The target, subunit IIB of a bacterial PTS sugar transporter, poses a mixed chemical problem. Its site sets greasy side chains and exposed backbone beside positively charged arginines, so a binder must cover nonpolar surface while accommodating polar groups. Here the binder is a helical minibinder of 93 residues. Every structure and every change in binding described below is predicted by computation, and none is measured.

Target sequence: MKILLICAVGMSTSLIVKKMQEIAPEGIQIKADASSNLNEIIDGYDVVLIGPQIRFRETQIREIAKDKNIAVGLIEPIWYGRLMVKEILEYALDLGKERG

Starting binder: SLRDLVDELERKGRYADYLADKNKSDKEIKKALREFRKVAGKVYKEIKKKSPDEAETLYNMYKIELPGMPSPKAAGYFALVIAGRAQYILDQL

Computed backbone of the complex, before any changes:
């Protein structure tokens, strides 16, 4: 399962991905991207997580993902701020199971 | 106390997030964000006394990233993220 975290810019995204990867089950790949090229960056992922600071792009991201069989979820601001990576990872894994 | 300040920051962050979530006016959200940033500055100063590196992380978020958000609504959503980070920092002290 390949998970993409889309958020604005900053070192906090790299930290979240690092901590998520440290606890992720074998075979789970997690990457972050802050690119504006949404059509290009989401290709090949099973799950896209939307960072709270870019929640305003949720509709655009869901539209792009609609025909690509990509599950999309919005990260709770408190999870992101408090670095609740276990909760974020479990949310992503559940989304990936439901897309099938 | 630092705890009281961080609790106040969370209350103001939740309020800004609420206004953004309910599509309140930019003016209302901006007013809430001004109050939020005043408390964030106080929290920053207190954290800096104990942990300069963690304080610098918080400073970047409320002083640089927050004003750089593309709209008051986006900033409103981010205020609660900042409050959450302040809680995380407090728990590590």
């Amino acid at each position: 399962m390949k998970i993409l975290l889309i958020c604005a810019v900053g070192m906090s995204t790299s930290l979240i991905v690092k901590k998520m990867q440290e606890i992720a089950p074998e075979g789970i790949q997690i990457k972050a991207d802050a690119s504006s090229n949404l059509n290009e960056i989401i290709d090949g992922y099973d799950v896209v997580l939307i960072g709270p600071q870019i929640r305003f792009r949720e509709t655009q991201i869901r539209e792009i993902a609609k025909d690509k069989n990509i599950a999309v979820g919005l990260i709770e601001p408190i999870w992101y701020g408090r670095l609740m990576v276990k909760e974020i990872l479990e949310y992503a894994l559940d989304l990936g199971k439901e897309r099938g | 106390s630092l705890r009281d300040l961080v609790d106040e920051l969370e209350r103001k962050g939740r309020y800004a997030d609420y206004l953004a979530d309910k599509n309140k006016s930019d003016k209302e959200i901006k007013k809430a964000l001004r109050e939020f940033r005043k408390v964030a500055g106080k929290v920053y100063k207190e954290i800096k006394k104990k942990s300069p590196d963690e304080a610098e992380t918080l400073y970047n978020m409320y002083k640089i990233e927050l004003p750089g958000m593309p709209s008051p609504k986006a900033a409103g959503y981010f205020a609660l993220v900042i409050a959450g980070r302040a809680q995380y920092i407090l728990d590590q002290l």

Mutations are always in the binder. Each round is built on, and compared with, the best design so far, initially the starting one.

## Round 1

Q: In the binder's fourth helix, Val81 rests against the target's Pro52, Pro77 and Tyr80. Binder Arg85 hydrogen-bonds to the backbone of target Tyr80 and Gly81 and touches Leu83. What follows from Val81 to His with Arg85 to His?

A: The variant is a poorer predicted binder and is dropped. No reliable pose emerges. Histidine is more polar than valine and shorter than arginine, so either mutation could be responsible.

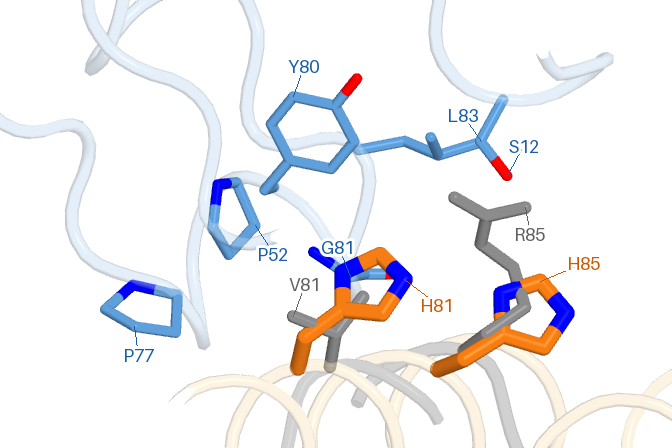
Val81 to His and Arg85 to His near target Pro52, Pro77, Tyr80 and Gly81, with old side chains gray, new ones orange and target residues blue. The close-ups each come from a single predicted structure, whose polar contacts are dashed; the discussion ignores those that don't recur across predictions.

## Round 2

Q: What about Val81 to Pro alone, against the same target Pro52, Pro77 and Tyr80?

A: This gives a better predicted binder, and Pro81 is carried forward. It keeps both target prolines as neighbours but leaves Tyr80. Its compact, rigid ring may fit well enough to offset proline's usual cost in a helix.

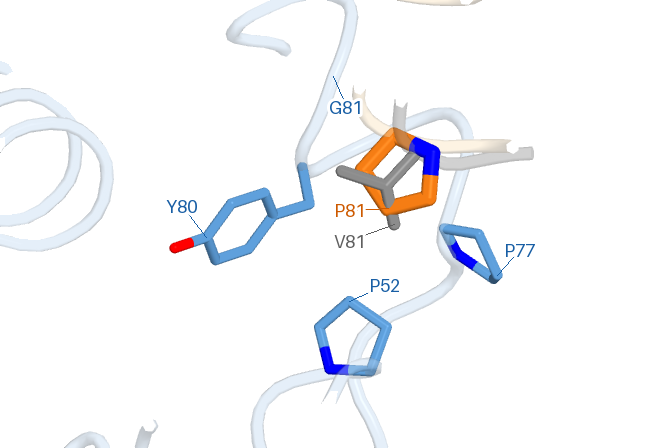
Val81 to Pro beside target Pro52, Pro77 and Tyr80.

## Round 3

Q: Binder Lys63, in the third helix, has no lasting target contact, while Gln87, in the fourth, leans on and hydrogen-bonds to target Arg82. How does Lys63 to Tyr with Gln87 to Ala fare?

A: The pair makes a better predicted binder, and both are kept. Tyr63 also stays clear of the target, and Ala87 only grazes Arg82. Elsewhere, binder Met61 and Arg85 gain contacts with target Tyr80, suggesting a subtle reseating that cannot be credited to either mutation alone.

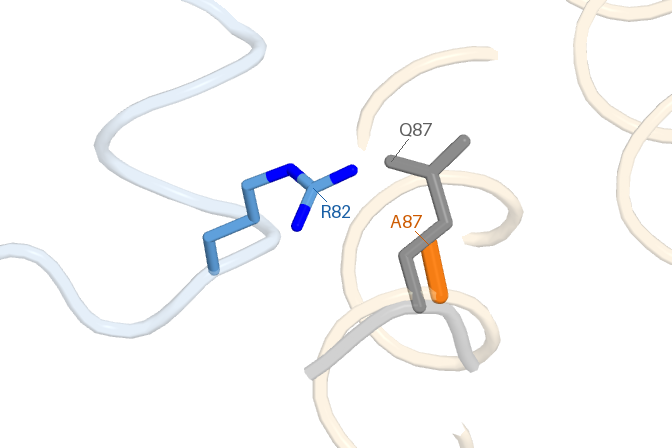
Gln87 to Ala beside target Arg82.

## Round 4

Q: Binder Thr57, in the third helix, just brushes target Leu15, and Arg85 bonds to the target's backbone. What happens with Thr57 to Gln and Arg85 to Asp?

A: The result is a far poorer predicted binder with no dependable pose, and it is discarded. Aspartate cannot donate hydrogen bonds to backbone carbonyls, a plausible cause, though Gln57 may contribute.

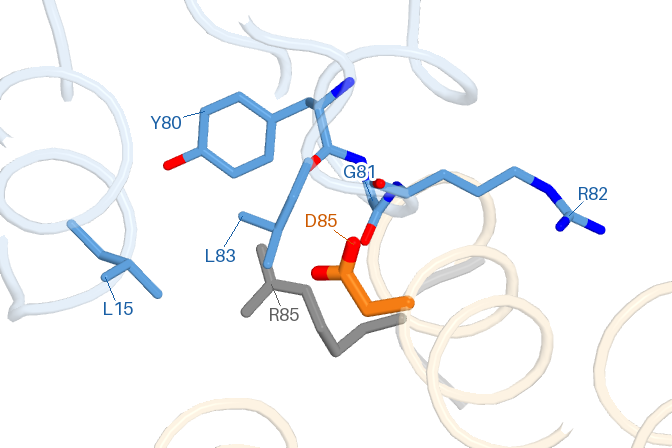
Arg85 to Asp, laid onto the earlier design's pose, near target Tyr80, Gly81 and Leu83.

## Round 5

Q: Binder Gly84, in the fourth helix, makes only glancing contact with target Gly81 and Arg82. What does Gly84 to Lys do?

A: It yields a poorer predicted binder, so glycine stays. Lysine reaches target Ile78 and Gly81, but binder Met61 loses target Ser12 and Tyr80, and Arg85 loses its backbone-to-backbone bond with target Gly81. A positive charge may sit badly between greasy Ile78 and positive Arg82.

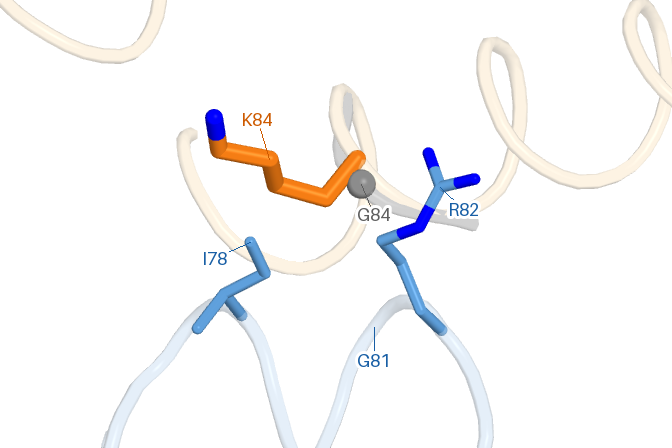
Gly84 to Lys near target Ile78, Gly81 and Arg82.

## Round 6

Q: Binder Thr57 lies at the edge of target Leu15. What is the effect of Thr57 to Val, which swaps a hydroxyl for a methyl?

A: A poorer predicted binder results and is set aside. Valine nestles against target Met11 and Leu15, while binder Met61 parts from target Tyr80 and binder Glu65 from target Gly10. The local gain seems to cost packing elsewhere.

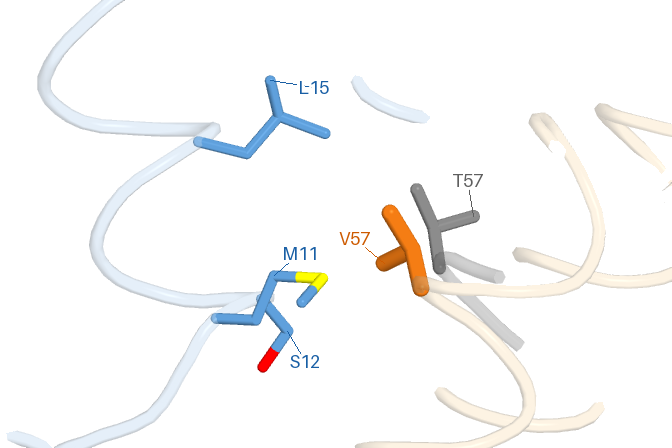
Thr57 to Val near target Met11, Ser12 and Leu15.

## Round 7

Q: Near the end of the fourth helix, binder Asp91 forms a salt bridge with target Arg82. How does Asp91 to Leu compare?

A: The leucine version is a poorer predicted binder and goes no further. It finds no stable target contact, so the charge pair is probably lost without compensation.

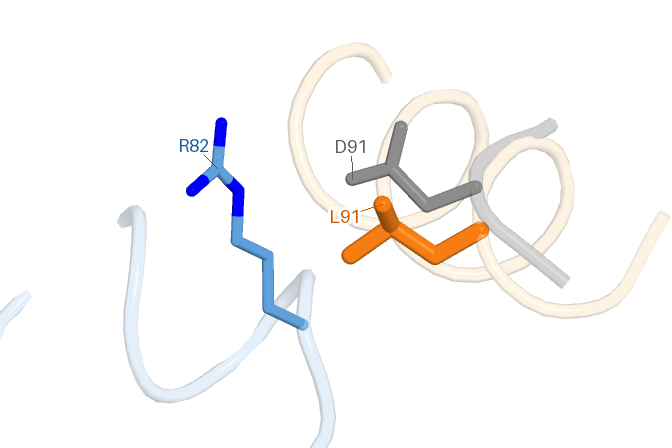
Asp91 to Leu beside target Arg82.

## Round 8

Q: Binder Pro81 touches target Pro52 and Pro77, and Asp91 pairs with target Arg82. What comes of Pro81 to Ile with Asp91 to Glu?

A: Together they give a far poorer predicted binder, and neither is kept. Glu91 preserves the salt bridge, while Ile81 trades target Pro77 for Tyr80, which binder Met61 no longer touches. Crowding by isoleucine is a reasonable suspicion, but the longer acid is not cleared.

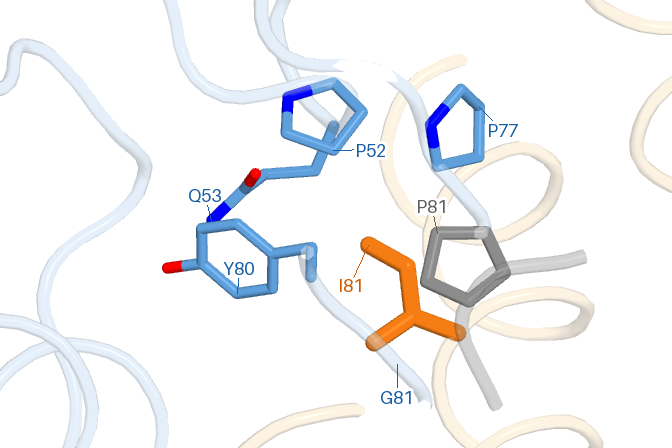
Pro81 to Ile among target Pro52, Pro77 and Tyr80.

## Round 9

Q: Binder Arg85 bonds to the backbone of target Tyr80 and Gly81. What happens with Arg85 to Lys, which retains the charge?

A: This is a far poorer predicted binder, lacking a trustworthy pose, and arginine stays. Charge alone is evidently insufficient. Arginine's flat guanidinium can probably serve neighbouring carbonyls in a way lysine's amine cannot.

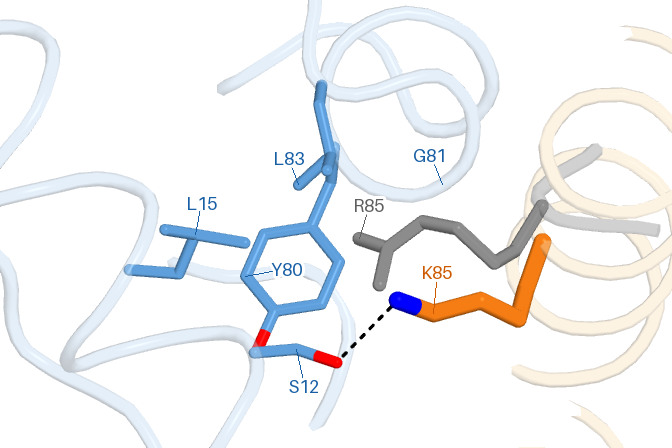
Arg85 to Lys near target Tyr80, Gly81 and Leu83.

## Round 10

Q: Binder Glu10, in the first helix, also forms a salt bridge with target Arg82. What does Glu10 to Thr change?

A: The variant is an equally good predicted binder, near enough, and is not adopted. Threonine makes no persistent target contact. The bridge may be dispensable because binder Asp91 already pairs with Arg82.

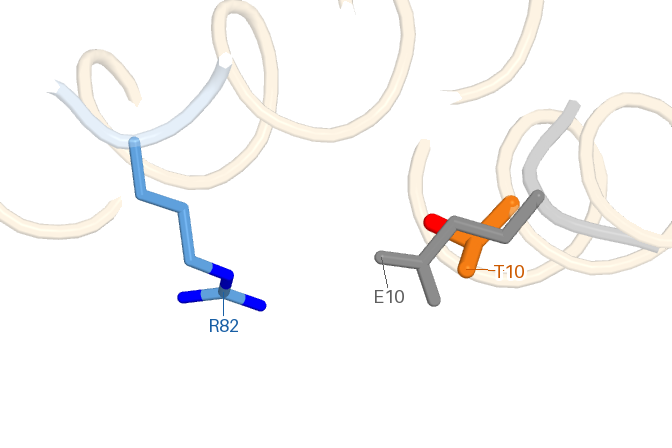
Glu10 to Thr near target Arg82.

## Round 11

Q: Besides its hydrogen bonds, binder Arg85 lies against target Leu83. How does Arg85 to Ile fare?

A: Isoleucine makes a far poorer predicted binder and is rejected. The pose is uncertain, but a nonpolar side chain would presumably leave the target's backbone carbonyls without a partner.

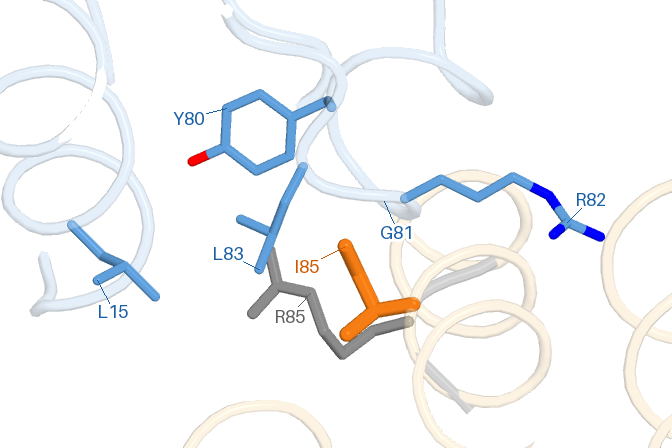
Arg85 to Ile, laid onto the earlier design's pose, near target Tyr80, Gly81 and Leu83.

## Round 12

Q: Binder Thr57 still only skims target Leu15. What about Thr57 to Tyr?

A: It is neither a better nor a poorer predicted binder, so threonine remains. The ring settles on Leu15. As with valine, extra contact here brings no apparent benefit.

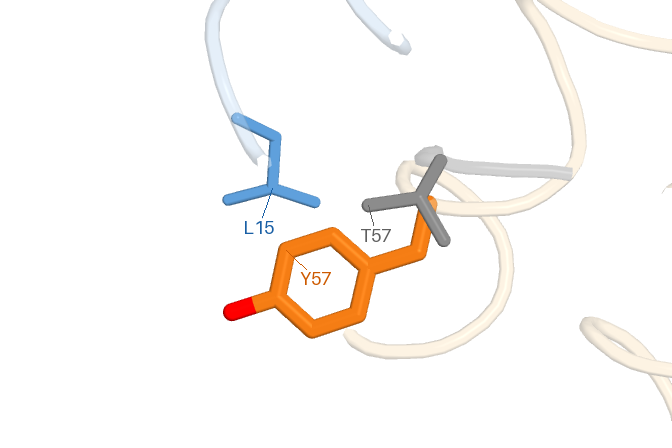
Thr57 to Tyr beside target Leu15.

## Round 13

Q: In the fourth helix, binder Phe78 meets target Gln53 and Tyr80, and binder Tyr88 covers target Arg82 and Leu83. What follows from Phe78 to Leu with Tyr88 to Glu?

A: The outcome is a comparable predicted binder, which is not carried forward. Leu78 shifts to target Pro52, and Glu88 gives up Leu83 but forms a salt bridge with Arg82. Binder Met61 and Glu65 lose target Ser12, which binder Arg85 picks up. Gains and losses may cancel.

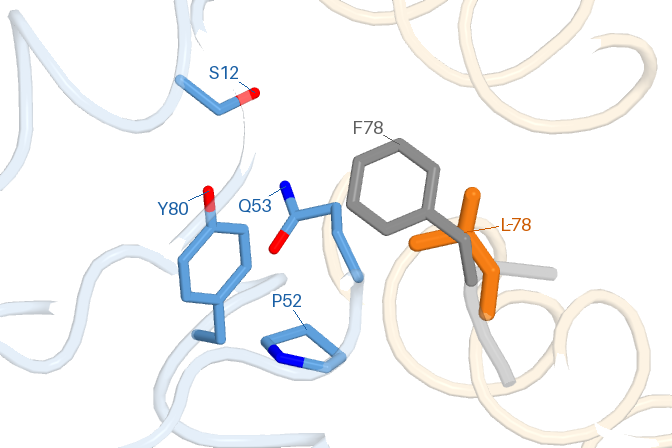
Phe78 to Leu near target Pro52, Gln53 and Tyr80.

## Round 14

Q: Binder Glu10 pairs with target Arg82. What is the effect of Glu10 to Gln, similar in shape but neutral?

A: Again the design is about as good a predicted binder, and Glu10 stays. Glutamine scarcely reaches Arg82, and binder Tyr77 slips off target Phe56. Like threonine, it suggests this charge matters little.

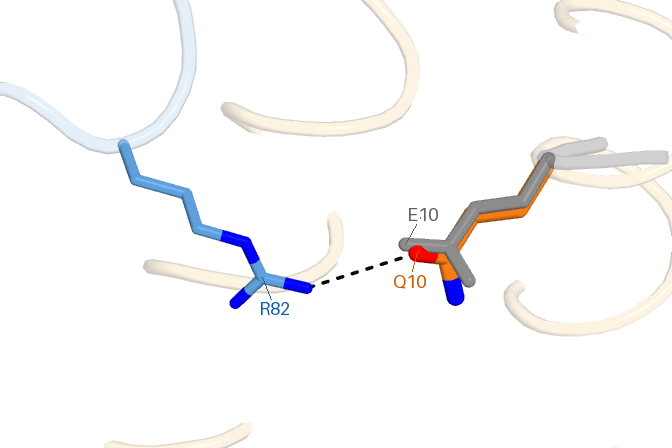
Glu10 to Gln near target Arg82.

## Round 15

Q: Binder Gly84 has only slight contact with target Gly81 and Arg82. How does Gly84 to Tyr compare?

A: Tyrosine produces a better predicted binder and joins the best design so far. It lies across target Pro77, Ile78 and Gly81, and binder Tyr77 gains target Gln53. Since lysine fared worse, filling the space is not enough; a broad, uncharged ring probably suits this nonpolar patch.

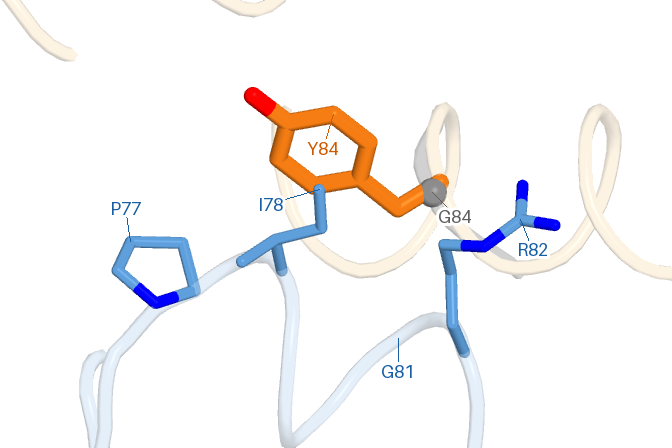
Gly84 to Tyr near target Pro77, Ile78, Gly81 and Arg82.

## Round 16

Q: Binder Met69, in a loop, rests on target Val9 and Gln53, and binder Tyr88 on target Arg82 and Leu83. What happens with Met69 to Glu and Tyr88 to Lys?

A: The combination is a poorer predicted binder and is dropped. Glu69 exchanges its packing for a salt bridge with target Arg57. Lys88 loses Leu83 and sits against like-charged Arg82. Either could explain the decline.

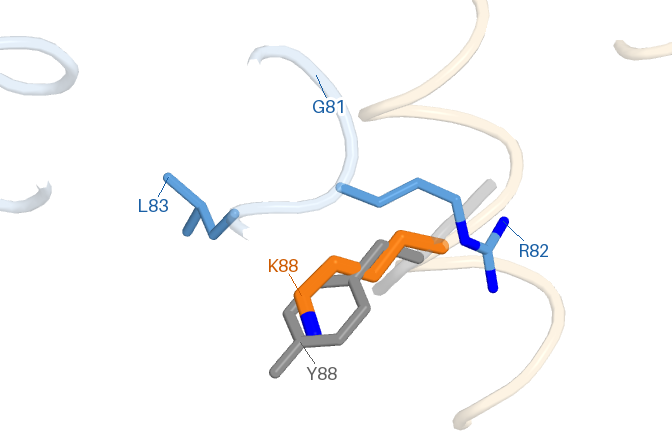
Tyr88 to Lys near target Arg82 and Leu83.

## Round 17

Q: Binder Asn60, in the third helix, touches target Met11, and Met69 touches target Val9 and Gln53. What about Asn60 to Ala with Met69 to Asn?

A: This too is a poorer predicted binder, and both are left behind. Ala60 hardly reaches Met11, and Asn69 has no regular target contact. New hydrogen bonds from binder Glu65 and Arg85 apparently fail to repay the lost packing, though the blame cannot be divided.

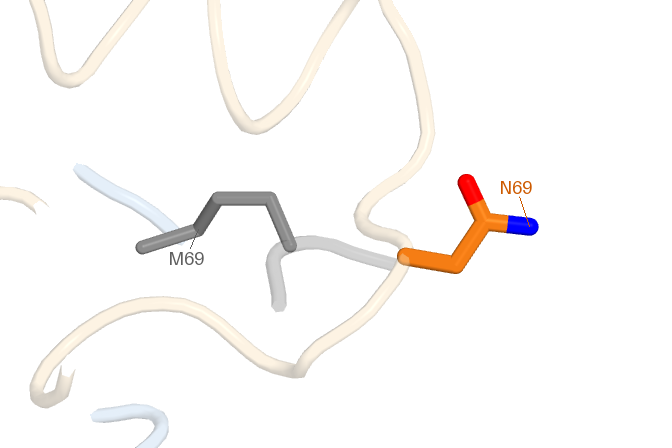
Met69 to Asn, with the old binder laid onto the new pose and no target residue close enough to draw.

## Round 18

Q: Binder Gly13, in the first helix, makes no consistent target contact. What does Gly13 to Ala do?

A: It leaves an essentially equivalent predicted binder and is not kept. Alanine also stays off the target, and any help it gives the helix does not show.

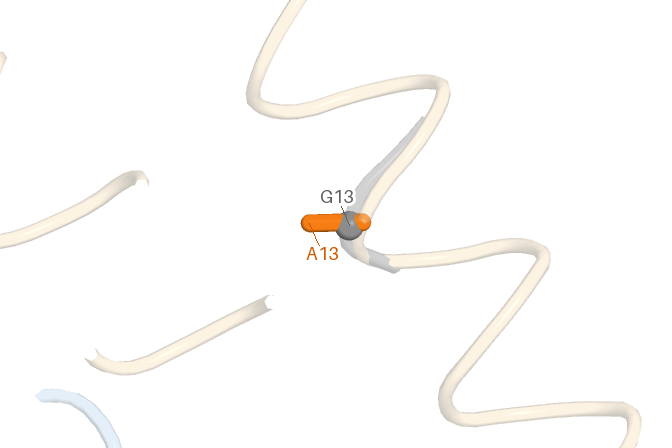
Gly13 to Ala, with no target residue close enough to draw.

## What the target wants

The best design comes from round 15 and carries Lys63 to Tyr, Val81 to Pro, Gly84 to Tyr and Gln87 to Ala. It is a far better predicted binder than the start, with a confidently modelled interface.

Final binder: SLRDLVDELERKGRYADYLADKNKSDKEIKKALREFRKVAGKVYKEIKKKSPDEAETLYNMYYIELPGMPSPKAAGYFALPIAYRAAYILDQL

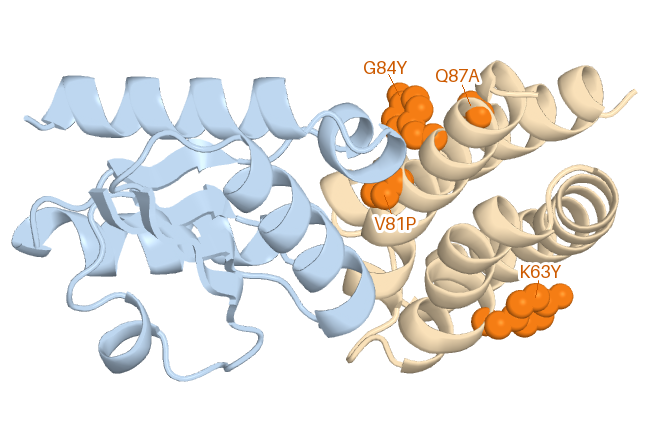
The final complex, with the target pale blue, the binder pale orange and side chains that differ from the start as orange spheres.

The predictions favor an interface carried by the binder's fourth helix. Position 85 needs arginine, facing the backbone of target Tyr80 and Gly81; every variant replacing it loses a reliable pose. Position 81 does best with compact proline against target Pro52 and Pro77, position 84 with tyrosine over target Pro77, Ile78 and Gly81, and position 91 with aspartate beside target Arg82.

Binder Met69 and Tyr88 seem worth keeping for their packing, though neither is tested alone. The model also shows binder Asp17 and Asp21 pairing with target Arg55, and binder Glu65 bonding to target Ser12, all untested. Binder positions 10 and 13 tolerate the changes tried.

The predictions argue against lysine at binder position 84, leucine at 91, valine at 57 and any substitute tried at 85. They also warn against assuming that a new contact helps, since it may come at the expense of others.